# Reshaping a minibinder against a bacterial carbonic anhydrase

The target was a bacterial carbonic anhydrase.

Target sequence: MEKLIRGIHEFQSTHFGSQRELFERLAGGQKPDALFITCSDSRIDPSLLTQTKPGELFILRNAGNIVPPYGAANGGEGATIEYAVRALGIRDIIICGHTHCGAMQGLLSPEALEELPAVRNWLTHADATQSIVRERYRDETGEDLLTDTVKENVLVQLENLRTHPSVAAALSQGKLNLHGWVYRFETGDVFAFEPEQKRFTVLSHPGATPPDAVATSKIPTI

Starting binder: MDERRLRKYGVVLALFFRLARYYGIKSEEEKREFLRKILEKFGLLPPEEREEIADEIWERYIR

Backbone model:
Amino acid sequence: MEKLIRGIHEFQSTHFGSQRELFERLAGGQKPDALFITCSDSRIDPSLLTQTKPGELFILRNAGNIVPPYGAANGGEGATIEYAVRALGIRDIIICGHTHCGAMQGLLSPEALEELPAVRNWLTHADATQSIVRERYRDETGEDLLTDTVKENVLVQLENLRTHPSVAAALSQGKLNLHGWVYRFETGDVFAFEPEQKRFTVLSHPGATPPDAVATSKIPTI
Amino acid sequence: MDERRLRKYGVVLALFFRLARYYGIKSEEEKREFLRKILEKFGLLPPEEREEIADEIWERYIR
Repeated sequence: MEKLIRGIHEFQSTHFGSQRELFERLAGGQKPDALFITCSDSRIDPSLLTQTKPGELFILRNAGNIVPPYGAANGGEGATIEYAVRALGIRDIIICGHTHCGAMQGLLSPEALEELPAVRNWLTHADATQSIVRERYRDETGEDLLTDTVKENVLVQLENLRTHPSVAAALSQGKLNLHGWVYRFETGDVFAFEPEQKRFTVLSHPGATPPDAVATSKIPTI
Repeated sequence: MDERRLRKYGVVLALFFRLARYYGIKSEEEKREFLRKILEKFGLLPPEEREEIADEIWERYIR
């Protein structure tokens, strides 16, 4: 606790003072550039990752960067999404997953969640992810499987996001864009899903090494 | 519709739209048949409920 209190005093004496005019403008309202949906994992700082300032991101965080389908949960996710789109006029929504995701590890190993019944129940909103991964990545294990599960979940949660009426309406009017990202802690890379190419490609490196995109070919034959 | 039924529909819809988008399933007839295949393949609903629930999901959320 003492460390956090010292951090507040440092913020007040340095960052707030040097940016006083910004904070005075923010007292009059906000106009964020995007809604940023990501995991509660402490290793992600959305503003650090995107080099944004206070007021530039509207942020939603939970275990596993999960968006329940409209009406399937009474959580704050639906209200936050509606406010972002309808009240704030946000034109971009980002769902950003990350490597080494504890929630996705729990999805792959449900027995580890026996002592976490609220988490287990929450992760049922990602059951489509588990079903797809079980079929698509049958021969994978370990970190590769976890990373591919993270990627697949981002795409599943994007589909859930589309069920929200505010999102559906804005998309139909051409007023909203949706983005699927995966942040890799080990490298600092951000991979963005390219729908036309059906793969994640590196976003964060100018002149980047050609990505080996991975949202690929082994979705189950029906 | 109760919350449990709506939660089940959400999982089916996520699977349907994720896979339909991936395979480029676009026509109404193809989508309807694809929904039935997904329900059968993944076993998400009891077999005795699939036809009724497929019709309901189709009319309310897909069509």

All structures and changes in binding described here came from prediction, not experiment.

## The binder's loop and the target's charged patches

Step 1, Phe42Leu/Leu44His, made the modelled interface deteriorate sharply. In the parent, here the starting design, loop residue Phe42 lay against the target's Ser131 and Glu135, while Leu44 only grazed Ser131. The variant could not be placed reliably. Shrinking one side chain and making the other polar may have thinned the loop's packing, but their effects could not be separated.

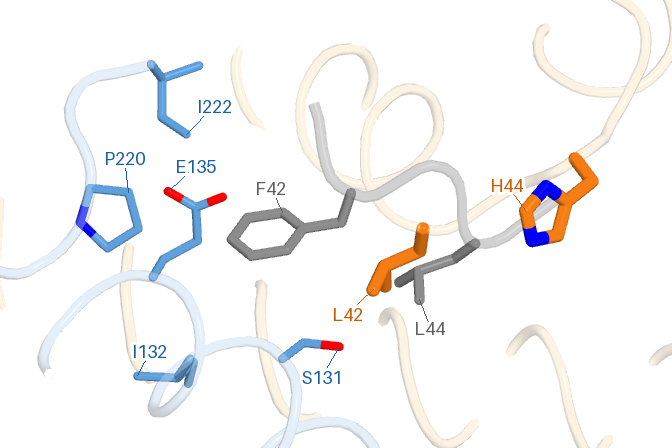
Phe42Leu/Leu44His, overlaid on the parent's pose near the target's Ser131 and Glu135, with old side chains gray, new ones orange and target residues blue. Here and below, any dashes link polar atoms that lie close in one sampled model; the text counts only contacts that most of the models share.

Step 2 tried Arg18Asn/Arg21Asp, and the modelled interface again deteriorated greatly. On the binder's first helix, Arg18 had packed against the target's Ile132 and Leu155 and formed a salt bridge with Glu152; Arg21 had paired with the target's Glu159. No dependable pose emerged. Asparagine lacks arginine's reach and charge, and aspartate would probably repel Glu159.

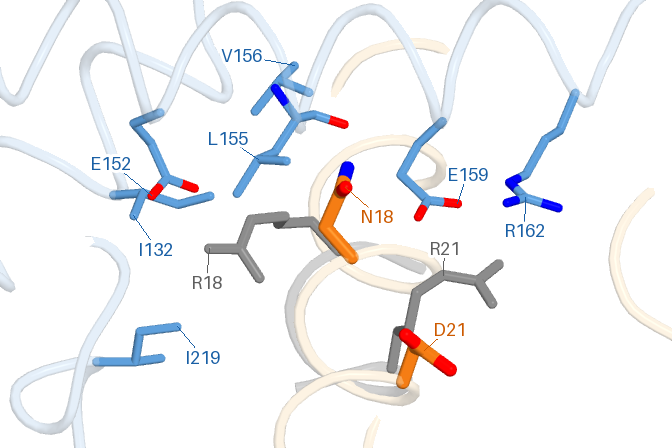
Arg18Asn/Arg21Asp, superimposed on the parent's pose beside the target's Ile132, Glu152, Leu155 and Glu159.

With Leu19Ile/Arg21Gln/Phe34Tyr in step 3, the modelled interface deteriorated markedly. The binder's Leu19 had touched the target's Ile132 and Ile219, and Phe34, on the second helix, had rested on the target's Ile222. The variant's placement was uncertain. Glutamine could not preserve Arg21's salt bridge, though altered branching at 19 or the added hydroxyl at 34 could also have mattered.

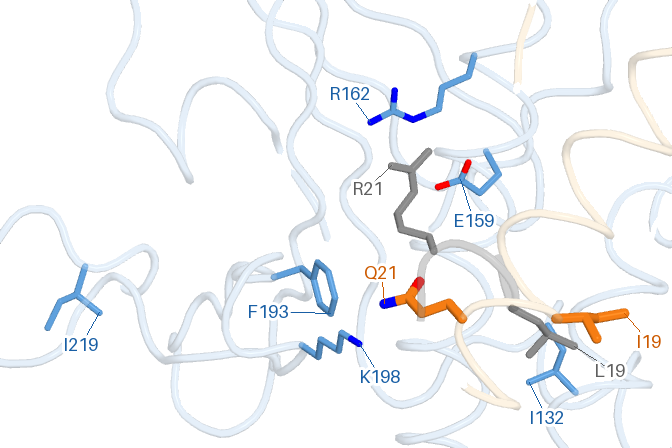
Arg21Gln and Leu19Ile, shown with the target's Ile132, Glu159, Arg162 and Ile219.

Step 4 made the single change Lys41Asn, and the modelled interface deteriorated. Lys41 had reached from the binder's second helix to form a salt bridge with the target's Glu135. The variant had no trustworthy pose, plausibly because a short, neutral amide could not replace that pairing.

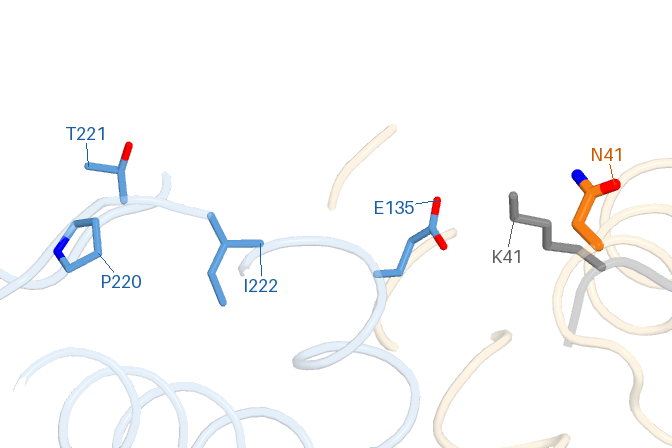
Lys41Asn beside the target's Glu135, Pro220, Thr221 and Ile222.

A large deterioration of the modelled interface followed Ile38Gln/Leu44Tyr in step 5. The binder's Ile38 had made no consistent contact, and Leu44 merely brushed the target's Ser131, so the contacts did not explain why the pose became unreliable. Glutamine might have disturbed the binder's own packing, or tyrosine crowded the loop. The starting design remained the parent.

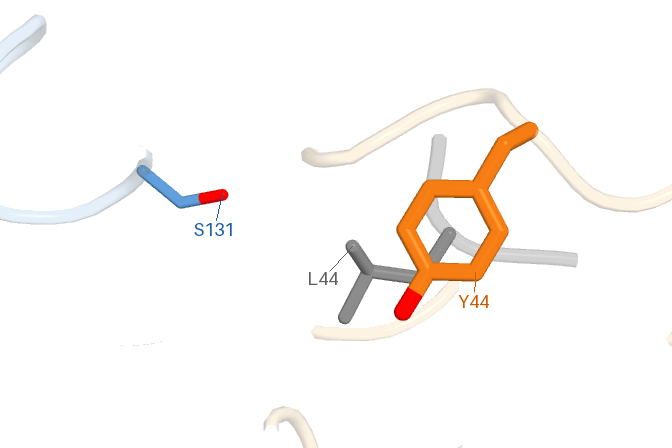
Leu44Tyr, laid onto the parent's pose next to the target's Ser131.

## Along the binder's first helix

Step 6, Tyr22Glu, improved the modelled interface greatly and became the parent. Tyr22 had leaned on the target's Lys198 and shared a backbone hydrogen bond with it. Glu22 kept that bond and added a salt bridge to the target's Arg136. Since Arg136 also lay near the binder's Arg18, the acid may have eased repulsion between them. The gain came even though the binder's Leu6 lost contact with the target's Gly71 and Ala72.

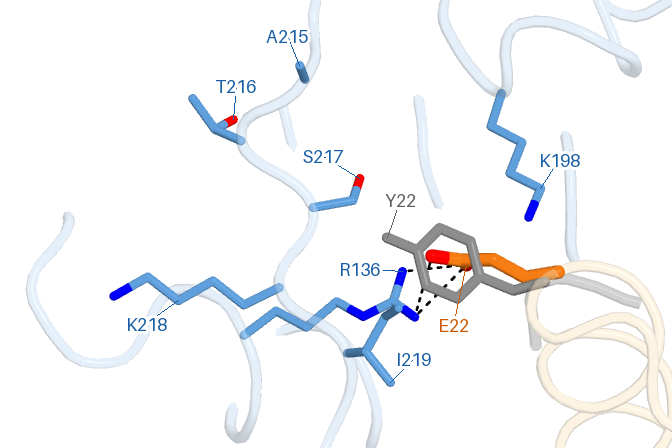
Tyr22Glu among the target's Arg136, Lys198 and Ile219.

The modelled interface deteriorated steeply with Glu22Gly in step 7. The backbone bond to the target's Lys198 survived, and the binder's Arg7 gained a hydrogen bond to the target's His125, but the salt bridge to Arg136 vanished. Glycine also tends to destabilize helices, so charge was not the only possible cause.

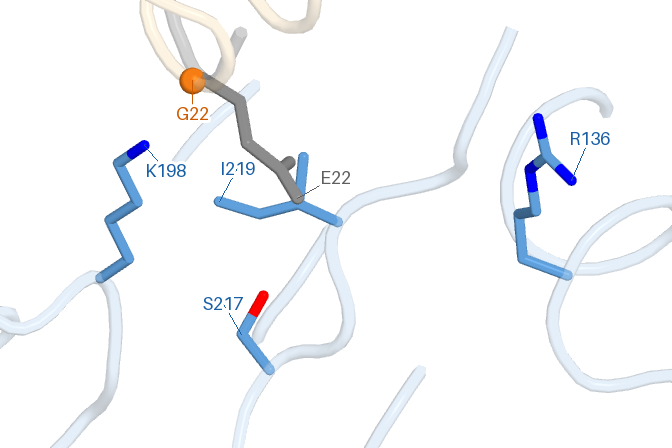
Glu22Gly with the target's Arg136, Lys198, Ser217 and Ile219.

Step 8, Leu6Arg/Leu15Ile, left the modelled interface essentially unchanged. Where Leu6 had no lasting contact, Arg6 hydrogen-bonded to the backbone of the target's Gly71. Ile15 retained leucine's contact with the target's Ile132 and also reached Ala128. Packing increased elsewhere, but the binder's Arg7 lost its hydrogen bond to the target's Thr124, and these shifts may have cancelled. Neither change was kept.

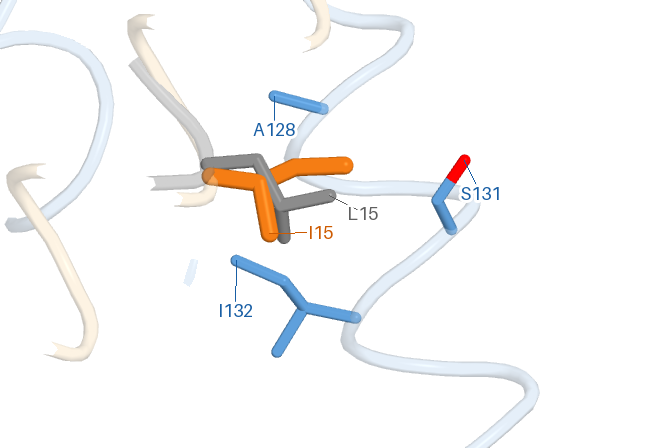
Leu15Ile facing the target's Ala128, Ser131 and Ile132.

In step 9, Glu22Ala caused the modelled interface to deteriorate heavily. Like glycine, alanine preserved the backbone bond to the target's Lys198 and gave up the salt bridge to Arg136. Because alanine suits helices well, this pointed to the missing carboxylate as the likely cause in both cases.

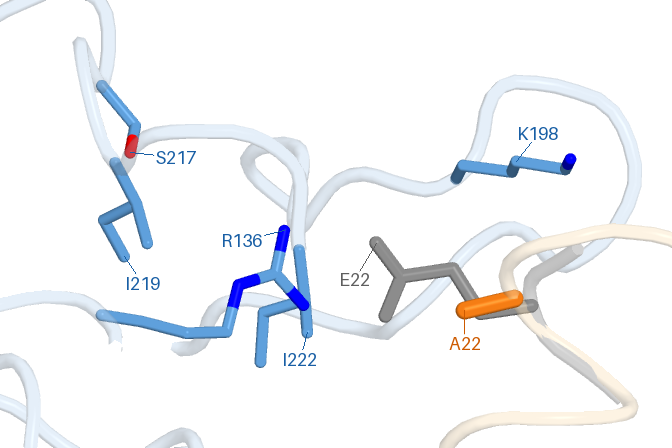
Glu22Ala near the target's Arg136, Lys198 and Ile219.

## Around the target's Ile132

Tyr23Ile/Phe42Tyr, in step 10, made little difference to the modelled interface. The binder's Tyr23 barely reached the target's Arg136 in this parent, and Ile23 made no persistent contact. Tyr42 kept phenylalanine's packing on the target's Ser131 and Glu135 and extended it to Ile132, suggesting that the site accepted either ring. The parent stayed as it was.

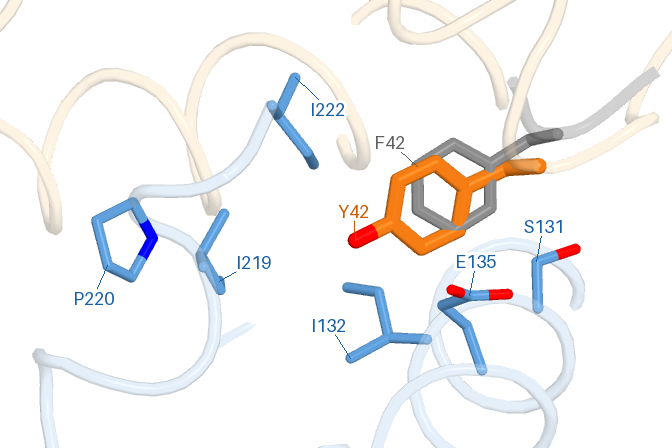
Phe42Tyr against the target's Ser131, Ile132 and Glu135.

Step 11 combined Leu6Phe/Leu19Ala/Tyr23Phe, and the modelled interface deteriorated severely. Of the three binder residues, only Leu19 had been in firm contact, with the target's Ile132. The variant had no convincing pose. Trimming Leu19 to alanine could have left a hydrophobic gap, although the two new phenylalanines could not be cleared of blame.

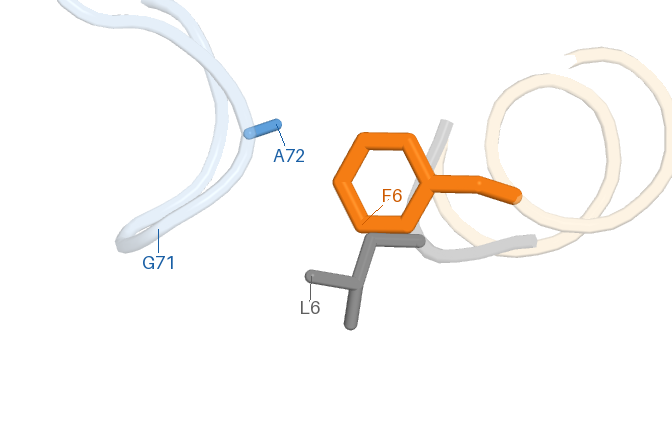
Leu6Phe, overlaid on the parent's pose by the target's Gly71 and Ala72.

The modelled interface held about level with Leu6Arg/Val11Asn/Leu15Ile in step 12. Val11 had packed against the target's Asp127 and Ala128; Asn11 stayed against Asp127 and hydrogen-bonded to it. Arg6 only skimmed the target's Gly71, Ile15 again touched Ala128 and Ile132, and the binder's Arg7 again lost its bond to Thr124. Adding asparagine to the pair from step 8 thus brought no evident benefit, and the variant was set aside.

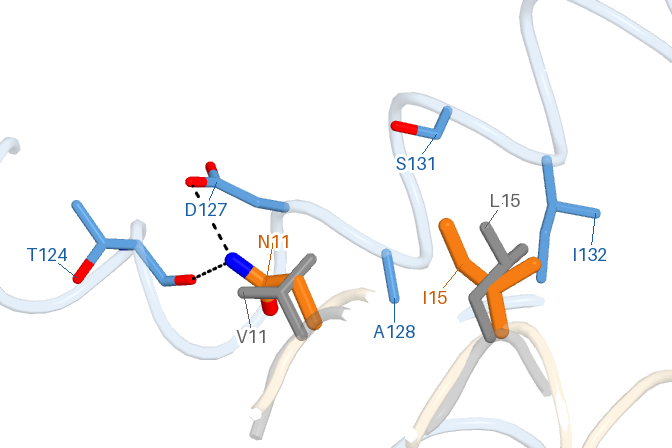
Val11Asn and Leu15Ile alongside the target's Thr124, Asp127, Ala128 and Ile132.

Step 13, Arg18Trp/Ile38Met, brought a major deterioration of the modelled interface. The binder's Ile38 had no regular contact, whereas Arg18 both packed on the target's Ile132 and Leu155 and paired with Glu152. The variant could not be positioned with confidence. A bulky, neutral tryptophan could not supply that salt bridge, which fitted step 2, but neither position 18 nor 38 was ever changed alone.

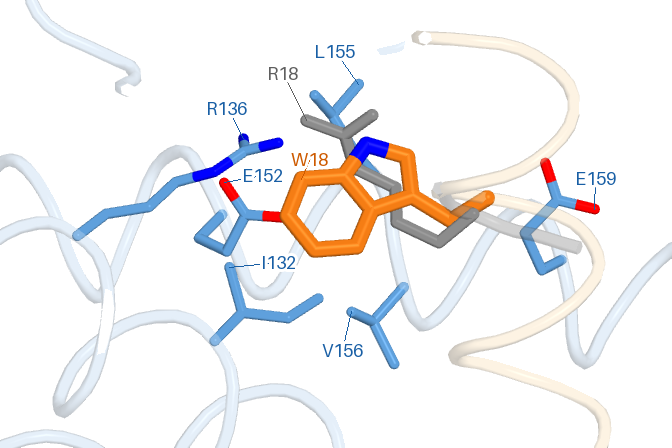
Arg18Trp, superimposed on the parent's pose among the target's Ile132, Arg136, Glu152 and Leu155.

## Near the target's Asp127 and Ala72

With Leu6Arg/Val11Asn/Gly43Pro in step 14, the modelled interface improved, and all three changes passed into the parent. Arg6 packed on the target's Ala72, where Leu6 had been disengaged. Asn11 kept valine's contact with the target's Asp127 and added hydrogen bonds to the backbone of Thr124, Asp127 and Ala128. Unlike Gly43, Pro43 made a backbone hydrogen bond with the target's Ser131, while its neighbours settled in: Phe42 on Ile132, and Leu44 on Asp127 and Ser131.

Proline may have stiffened the loop in a useful shape. However, this variant also differed from step 12 in retaining Leu15, so proline could not take sole credit.

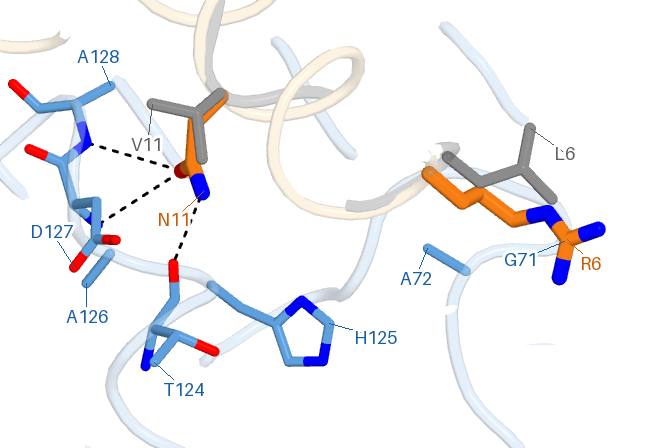
Val11Asn and Leu6Arg with the target's Gly71, Ala72, Thr124, Asp127 and Ala128.

Step 15, Glu3Arg/Tyr9Leu, improved the modelled interface and was carried forward. The binder's Glu3 had scarcely touched the target's Ala72, whereas the longer Arg3 lay along Ala72, Ala73 and Asn74 in the same loop. Neither residue at binder position 9 made steady contact, and the binder's Arg7 lost a hydrogen bond to the target's Asn121. Broader loop packing offered one explanation, though Leu9 could have helped through the binder's own structure.

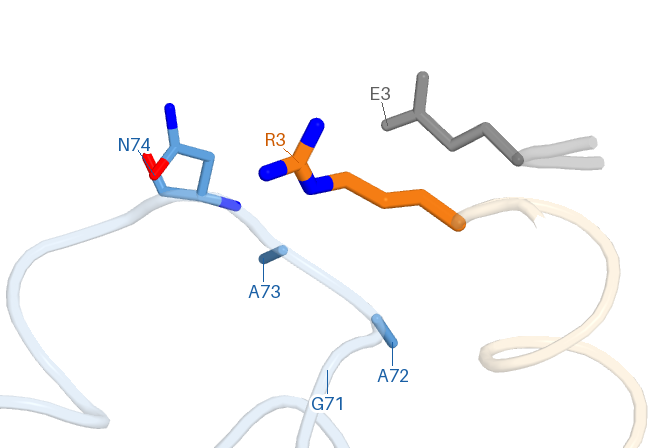
Glu3Arg beside the target's Gly71, Ala72, Ala73 and Asn74.

## The interface as a whole

The best design came from step 15 and carried Glu3Arg/Leu6Arg/Tyr9Leu/Val11Asn/Tyr22Glu/Gly43Pro. Its interface was confidently modelled and greatly improved over the start.

Final binder: MDRRRRRKLGNVLALFFRLAREYGIKSEEEKREFLRKILEKFPLLPPEEREEIADEIWERYIR

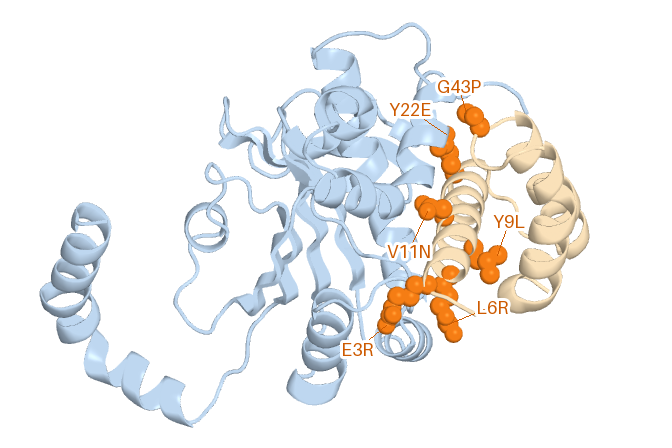
The final complex, with the target pale blue, the binder pale orange and side chains that differ from the start as orange spheres.

Above all, the predictions favored matched charges. The clearest preferences were glutamate at binder position 22, facing the target's Arg136, and lysine at 41, facing Glu135. With less direct evidence, they favored arginines at 18 and 21, opposite the target's Glu152 and Glu159.

They also favored hydrophobic cover for the target's Ile132, with leucine or isoleucine at binder position 15 and an aromatic ring at 42; the binder's Phe34 stayed on Ile222. Toward the edges, the preferred combinations placed arginines at 3 and 6 along the target's Gly71–Asn74 loop, Arg7 and Asn11 as hydrogen-bonding partners around the target's Thr124–Ala128, and Pro43 and Leu44 beside Ser131.

The predictions argued against small, neutral residues at binder position 22 and against removing the positive charge at 18, 21 or 41. Replacing the binder's Leu19, Ile38 or Leu44 also looked risky, although each was altered only alongside other changes.